Mutating a nanobody against a rhodanese-related sulfurtransferase

Our target is a rhodanese-related sulfurtransferase from Desulfurobacteriaceae: MSIEILIENLKEAIKADKEKPLYGNVDLHRARELIKELGAFVLDVRPPEHVERENAEEIGIPGAVYIPYPELPENLDRLPKPKNHPILVGCKTGKLANRVAGFLEAMGYVNVYVLDGDIDNLIECHRAHTEG

Our starting binder is a nanobody of 122 residues: QVQLQESGGGLVQAGGSLRLSCAVSGSISIIFNNGWYRQAPGKQREFVASINSLGTTNYRDSVKGRFTISRDNAKNTVYLQMNSLKPEDTAVYYCNAGVTTPSNLRAPEIYWGQGTQVTVSS

Structure prediction before any mutation:
């Protein structure tokens, strides 16, 4: 990636922030809408020590991918190829997920969202109400 | 301009099958998601099934194992195969699509079809 492309990606991300409520942080209801209506790709980035039960890939949400935060650089090929595919990033609190969202936006992803709160709540909500 | 057209609805006896189709036409850059929803009289529209461009499917629990969503990318058409139909499946079925257009590549928009009636008699 050239520096010119990186600068353009950063400009677009900052411009988009003016129109994104809470910088793209979403609650459970909006997260489920993103998955069902826009086909959002779910990315669980919890370090292994923060996964108390199972990660989102193993038991939870169809098509979800688990990439522990420290392993993210070696697993970028598992992300959607279209840069405008909606991505929903989750972790235990949203803090790491927001850092990852910034990384993805620098790479040129234009539709990145963060689950506000623990991704376990999204997994449990998805299992308890509707499988899809 | 994006248009969706459902077809394949009709009257069927309980236990029967129907296949719904939804053709997406118009000025489209990418279709990220195709979905089926249904609305019975006096009820709110409810999710039935979806398929995204990565091949990931989601189903409402009450239709899992009976309904199958699939997609023909060459025809920009999504299908809902409905088997083992029950009277409670009676509704107007709507398709939708989450797309980007050449005039706005950044923000996906959702477009809806007009609906097709499915009636399952006991």
């Amino acid at each position: 990636m050239s520096i010119e492309i990186l600068i353009e990606n950063l400009k677009e991300a900052i411009k988009a922030d003016k129109e994104k409520p809470l910088y793209g942080n979403v609650d459970l209801h909006r997260a489920r809408e993103l998955i069902k209506e826009l086909g959002a790709f779910v990315l669980d980035v919890r370090p292994p020590e923060h996964v108390e039960r199972e990660n989102a890939e193993e038991i939870g949400i169809p098509g979800a991918v688990y990439i522990p935060y420290p392993e993210l650089p070696e697993n970028l090929d598992r992300l959607p190829k279209p840069k405008n595919h909606p991505i929903l990033v989750g972790c235990k609190t949203g803090k790491l997920a927001n850092r990852v969202a910034g990384f993805l936006e620098a790479m040129g992803y234009v539709n990145v969202y963060v689950l506000d709160g623990d991704i376990d709540n999204l997994i449990e909500c998805h299992r308890a109400h509707t499988e899809g | 301009q994006v248009q969706l057209q459902e077809s394949g609805g009709g009257l069927v006896q309980a236990g029967g099958s129907l296949r719904l189709s939804c053709a997406v036409s118009g000025s489209i850059s990418i279709i990220f998601n195709n979905g089926w929803y249904r609305q019975a009289p006096g009820k709110q529209r409810e999710f039935v099934a979806s398929i995204n461009s990565l091949g990931t499917t989601n189903y409402r629990d009450s239709v899992k194992g009976r309904f199958t969503i699939s997609r023909d990318n060459a025809k920009n058409t999504v299908y809902l195969q409905m088997n083992s139909l029950k009277p409670e499946d009676t509704a107007v079925y709507y398709c939708n699509a989450g797309v980007t257009t050449p005039s706005n590549l950044r923000a996906p928009e959702i477009y809806w079809g007009q609906g097709t009636q499915v009636t399952v008699s006991s």

Let's begin with the site, numbering each chain sequentially. A target helix ends in K36, E37 and L38, then turns into a loop at G39. The binder's N33, in CDR1, and N52, in CDR2, hydrogen-bond to the backbone of this stretch. Binder F32 lies against target N84, H85 and P86, while CDR2 covers target F41, P62, G63 and P80. CDR3 reaches target E12, E37, L38 and N111.

Every structure and every change in binding here comes from computation, with nothing measured at the bench. Each mutant is built on, and compared with, the best design so far, which I call the template.

1. Within the binder, the N52L and P108Q mutations decrease its predicted affinity for the target. In the template, N52 hydrogen-bonds to the backbone of target G39, and P108 rests on target N111. The mutant has no reliable placement. Leucine's side chain cannot make that hydrogen bond, a plausible cost, but we cannot separate the two mutations.

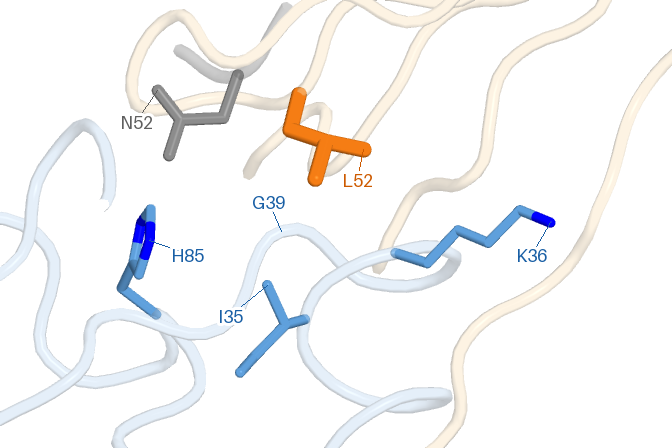
Binder mutation N52L, with the old side chain gray, the new one orange, and target I35, K36, G39 and H85 blue. Here and below, any dashes link polar atoms that lie close in one sampled model; a bond that most other predictions lack is treated as absent in the text.

2. The likely effect of I110V is that modelled binding gets much stronger. This CDR3 isoleucine touches target E37 and L38; valine, one carbon smaller, keeps L38. Elsewhere, binder R106 loses its salt bridge to target E12. A smaller side chain may sit more easily against the helix, but the contacts don't explain so large a gain. This mutant becomes the template.

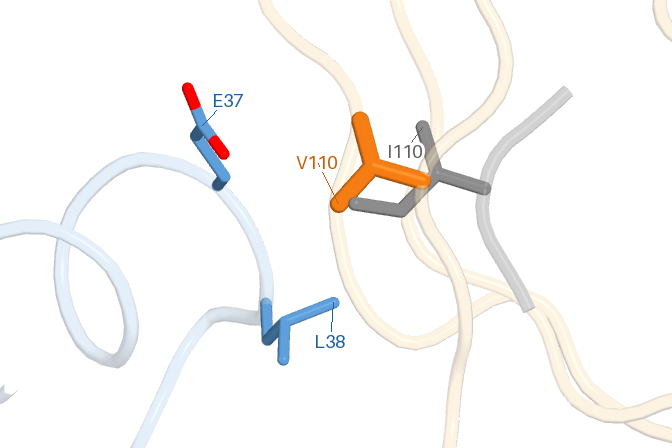
Binder mutation I110V beside target E37 and L38.

3. The mutant with L54F and N58R is predicted to bind far more loosely than the template. L54 normally nestles among target F41, P80 and H85, and N58 lies on target P62. With no dependable model of the new contacts, I can only suggest that the ring is too bulky, or that arginine's positive charge is unwelcome.

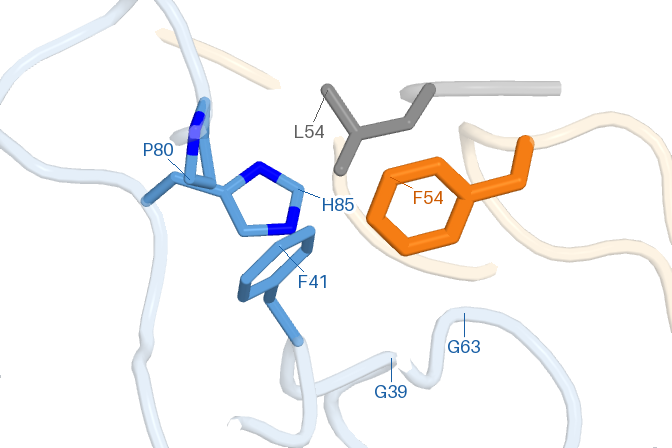
Binder mutation L54F with target F41, P80 and H85.

4. Together, L54Y and T56Y sharply decrease the binder's predicted affinity. They replace the leucine against target F41, P80 and H85 and the threonine against target P62 and G63, and the binding position becomes uncertain. Crowding by an aromatic ring at 54 is again plausible, though again a second mutation could be responsible.

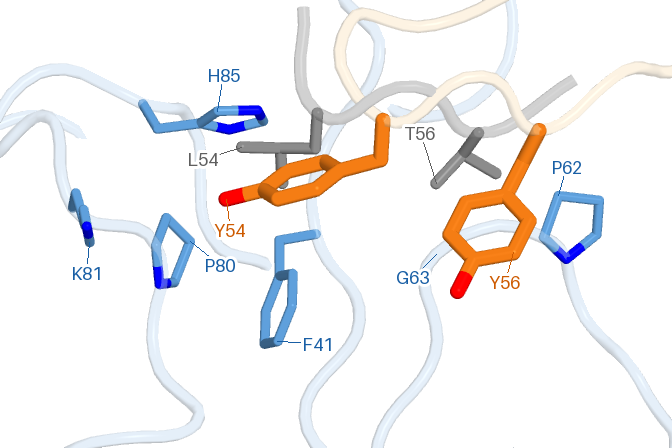
Binder mutations L54Y and T56Y with target F41, P62, G63, P80 and H85.

5. The expected effect of I30R is that binding gets much weaker. I30, in CDR1, only grazes target N84, yet the arginine mutant cannot be placed with confidence. So light a contact doesn't explain the loss, and it reminds us that a residue at the rim is not necessarily free to change.

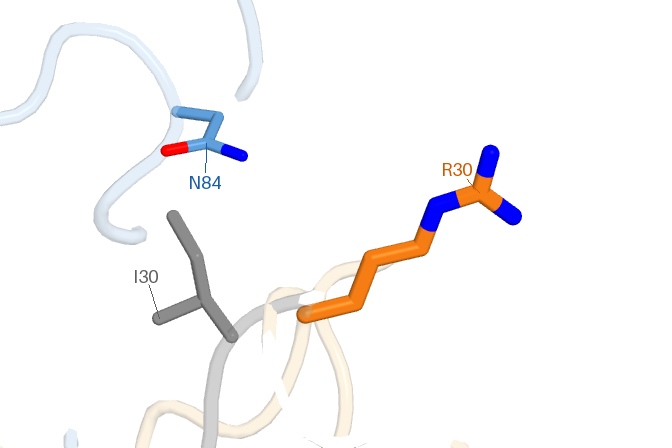
Binder mutation I30R, laid onto the template's pose, near target N84.

6. With F32L and N52Y, the binder is computed to be far looser than the template. We give up the ring lying on target N84, H85 and P86, along with the amide that bonds to target G39, and no convincing arrangement emerges. Either could matter: leucine offers less flat surface, and tyrosine needs much more room than asparagine.

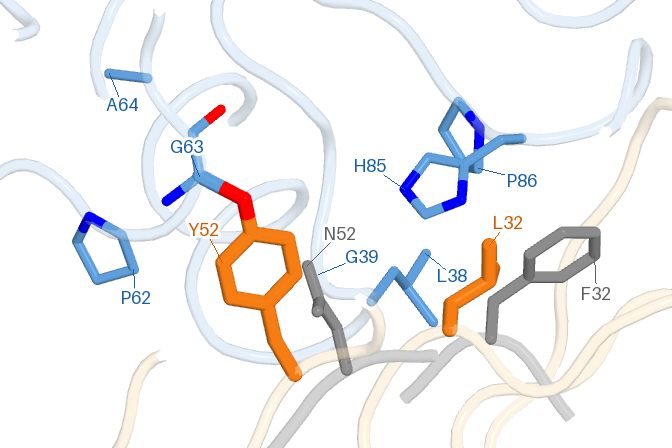
Binder mutations F32L and N52Y with target G39, P62, H85 and P86.

7. Within CDR2, S53D and T56I greatly decrease the predicted affinity. Aspartate keeps serine's hydrogen bond to target H85, and isoleucine keeps threonine's contact with target P62 and G63. The differences appear elsewhere. Binder P108 gains contact with target N111, but N52 stops packing against target G39, and binder L105 and R106 lose backbone hydrogen bonds to target N84 and N111, respectively. That suggests a shift reaching across the interface.

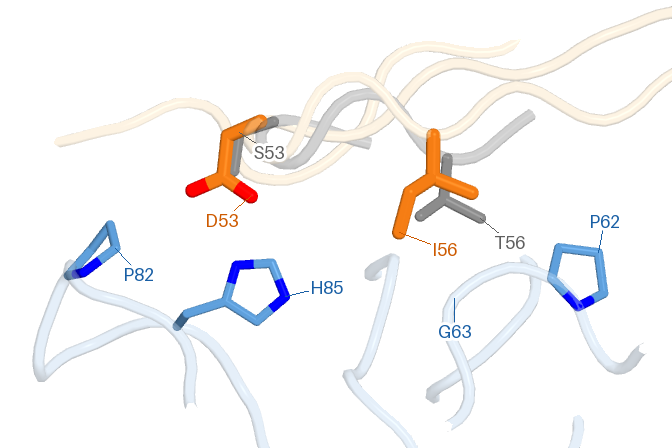
Binder mutations S53D and T56I with target P62, G63, P82 and H85.

8. The likely effect of N58K is that computed binding gets much weaker. Asparagine sits against target P62, whereas the lysine mutant finds no trustworthy pose. This time the mutation stands alone. Taking it with the earlier arginine, I infer that a long, positive side chain suits this position poorly.

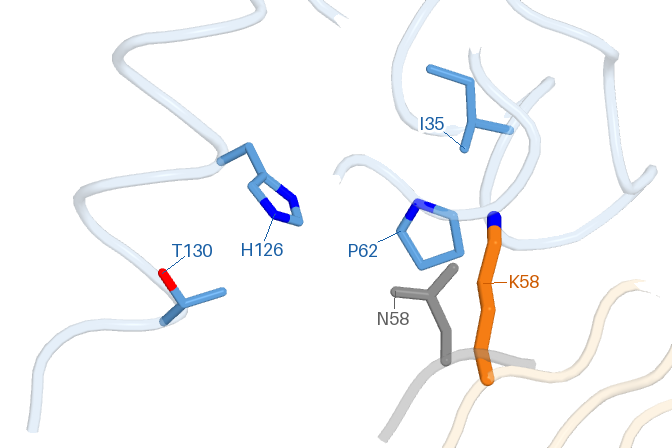
Binder mutation N58K with target I35, P62, H126 and T130.

9. The N33P mutant is predicted to hold the target far more loosely than the template does. N33 hydrogen-bonds to the backbone of target K36 and E37 and lies against E37, L38 and G39. The end of a helix typically exposes carbonyl oxygens, good partners for an amide. Proline cannot donate a hydrogen bond and may also bend CDR1, although its contacts remain unresolved.

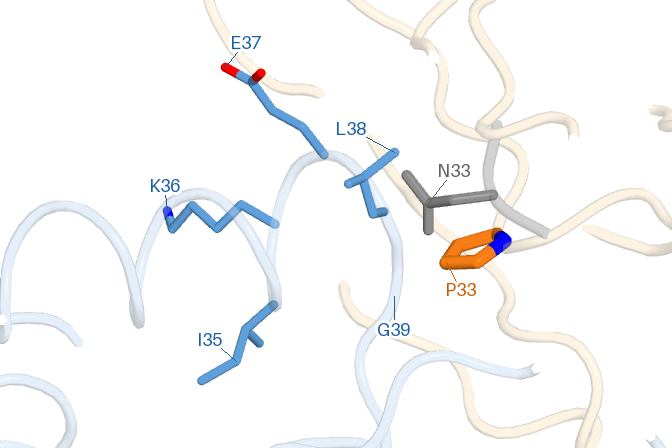
Binder mutation N33P beside target residues I35 through G39.

10. Within the binder, N58D and P108L increase its predicted affinity. D58 keeps the contact with target P62 and adds a salt bridge to target K36, whose charge may be why lysine fares badly here. P108 touches target P86 in the template, while leucine reaches L38, P86, N111 and Y113, a largely hydrophobic patch. Binder N52 also gains contact with target H85, though binder L105 and R106 lose their backbone hydrogen bonds. Either mutation could supply the gain, and both enter the template.

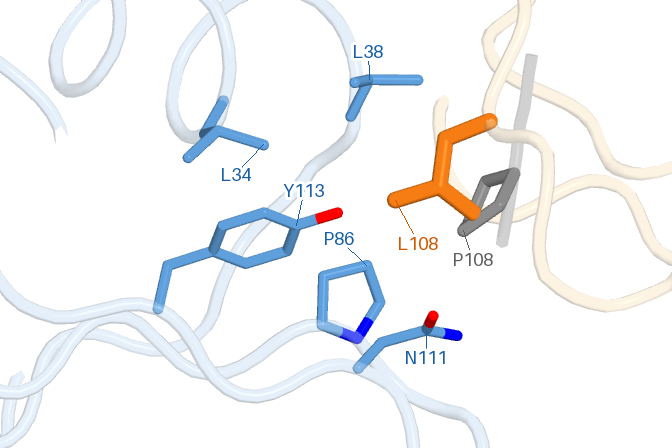
Binder mutation P108L with target L34, L38, P86, N111 and Y113.

11. The expected effect of T57I with N96Y is that binding gets stronger. Position 57 only brushes target P62, before and after. N96 scarcely reaches target E37, but the longer tyrosine lies against K36 and E37 and hydrogen-bonds to the K36 backbone. The new contacts are at 96, though the pair leaves each mutation's share unknown. We carry both forward.

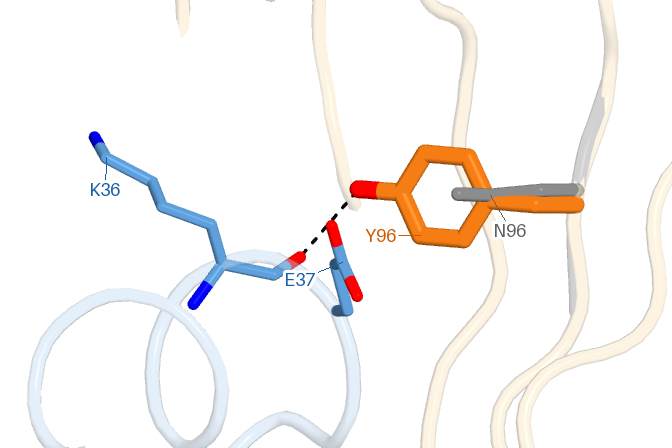
Binder mutation N96Y beside target K36 and E37.

12. The mutant carrying N33D and I57K is modelled as far looser than the template. I57 has little contact to lose, whereas N33 bonds to the end of the target helix. Aspartate has a similar shape but lacks the donor group, and would bring negative charge near target E37. That is only an inference, since the pose is unreliable and the lysine may contribute.

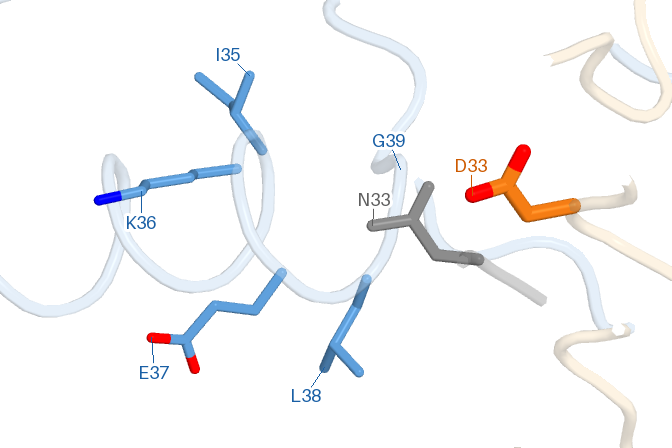
Binder mutation N33D with target K36, E37, L38 and G39.

13. Within the binder, I57V and Y59F leave its predicted affinity essentially unaltered. Valine, like isoleucine, just skims target P62, and neither ring at 59 makes lasting contact with the target. The trimmed groups seem to contribute little, and we keep the existing template.

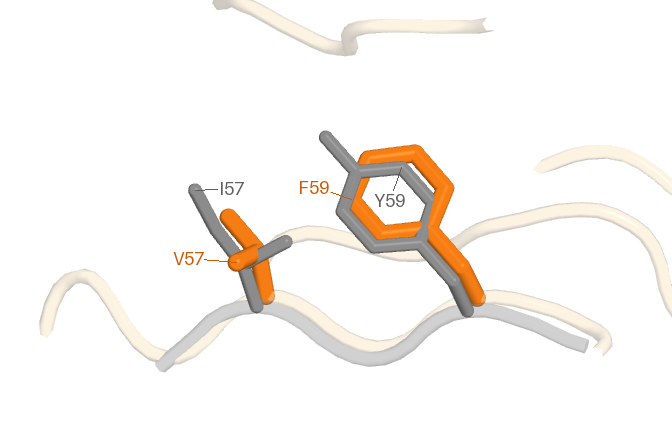
Binder mutations I57V and Y59F, with no target residue near enough to draw.

14. The likely effect of N33Q with Y96W is that modelled binding gets weaker. Glutamine keeps the backbone hydrogen bond to target K36 but loses the one to E37. Tryptophan bonds to the E37 backbone and gives up tyrosine's hold on K36. Binder N52, D61 and V110 also lose packing against target G39, T130 and E37, respectively. The larger side chains may be disturbing a close fit around the helix end.

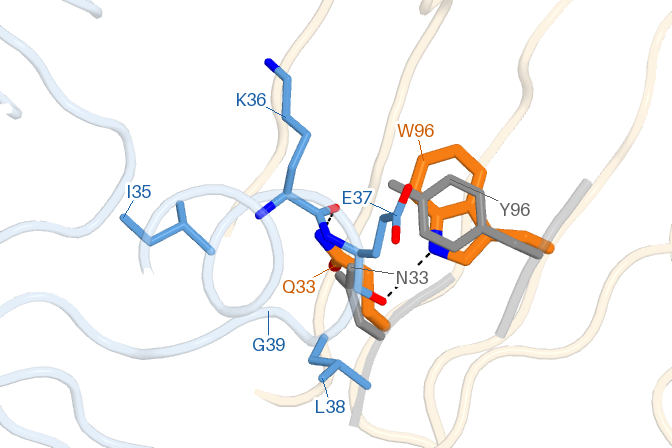
Binder mutations N33Q and Y96W beside target residues I35 through G39.

15. With D58V and R106F, predicted binding is on par with the template. Valine still touches target P62 but cannot form the salt bridge to K36. R106 rests on target A16, while phenylalanine spreads over K15, A16, E19 and the target's own V110. Binder N104 gains contact with target E19, and binder F47 and Y96 lose packing against K36. Gains and losses may cancel, and neither mutation is kept.

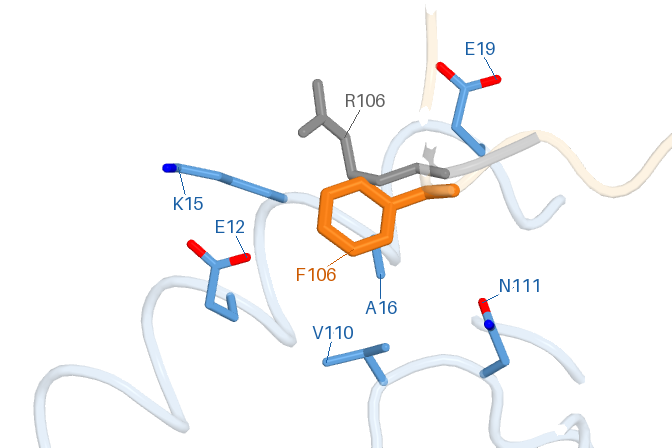
Binder mutation R106F with target K15, A16, E19 and V110.

16. Within CDR1, N33W greatly decreases the binder's predicted affinity. A bulky indole replaces the small amide bonded to the backbone of target K36 and E37, and no clear binding mode remains. Considering everything tried at 33, I infer that both asparagine's size and its hydrogen bonding matter.

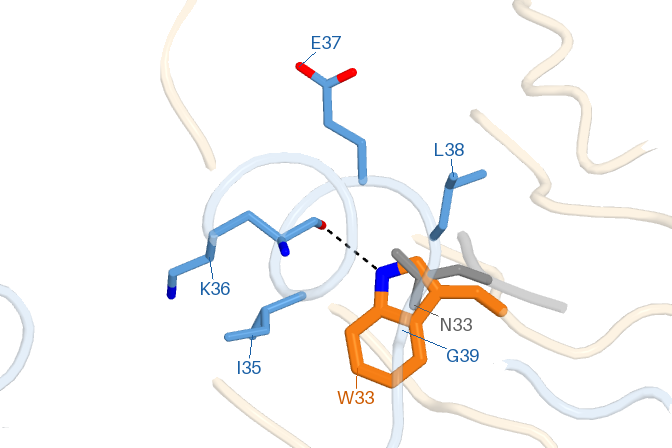
Binder mutation N33W with target K36, E37, L38 and G39.

17. The expected effect of T56I is that binding gets neither stronger nor weaker. Both branched side chains lie on target P62 and G63, so the hydroxyl seems dispensable. This points to S53D as the trouble in mutant 7, although the template has changed since then. We keep T56.

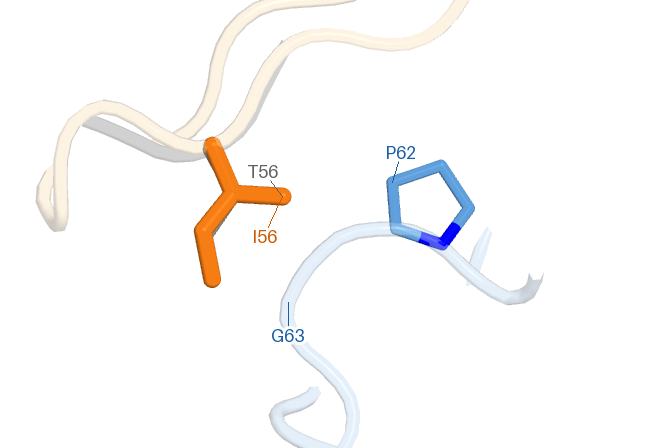
Binder mutation T56I beside target P62 and G63.

The best design overall is mutant 11, which carries T57I, N58D, N96Y, P108L and I110V. It is predicted to bind far better than the starting nanobody, and its interface is modelled with confidence.

Here is its sequence: QVQLQESGGGLVQAGGSLRLSCAVSGSISIIFNNGWYRQAPGKQREFVASINSLGTIDYRDSVKGRFTISRDNAKNTVYLQMNSLKPEDTAVYYCYAGVTTPSNLRALEVYWGQGTQVTVSS

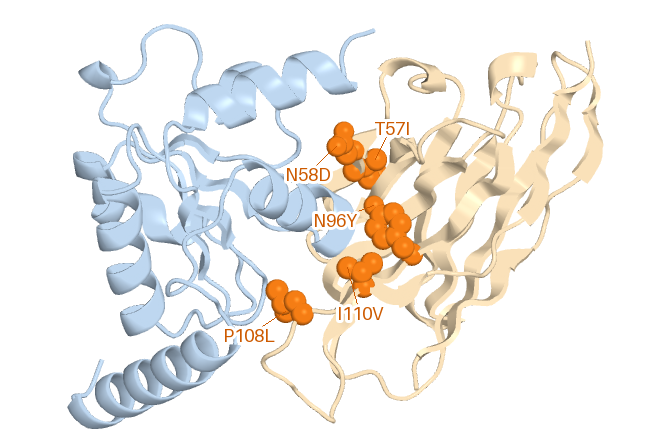
The whole final complex, with the target pale blue, the binder pale orange, and the side chains that differ from the start as orange spheres.

So what does this target want from a binder? Around its helix end, K36 through G39, the predictions favor side chains that hydrogen-bond to backbone: asparagine at binder positions 33 and 52, and tyrosine at 96. Against target L38 they favor valine at binder 110, the only gain traced to a single mutation, and leucine at 108, which also reaches target P86 and Y113. Along the target loop from P80 to P86, the favored design keeps binder I30, an aromatic F32, a small polar S53 and an aliphatic L54.

Binder position 58 takes aspartate near target K36, although valine is tolerated alongside R106F, and there is room for conservative changes at 56, 57 and 59. The predictions argue against replacing N33, or putting a long, positive side chain at 30 or 58. With less certainty, because those mutations come in pairs, they also argue against aspartate at 53, bulkier residues at 52 and aromatic rings at 54.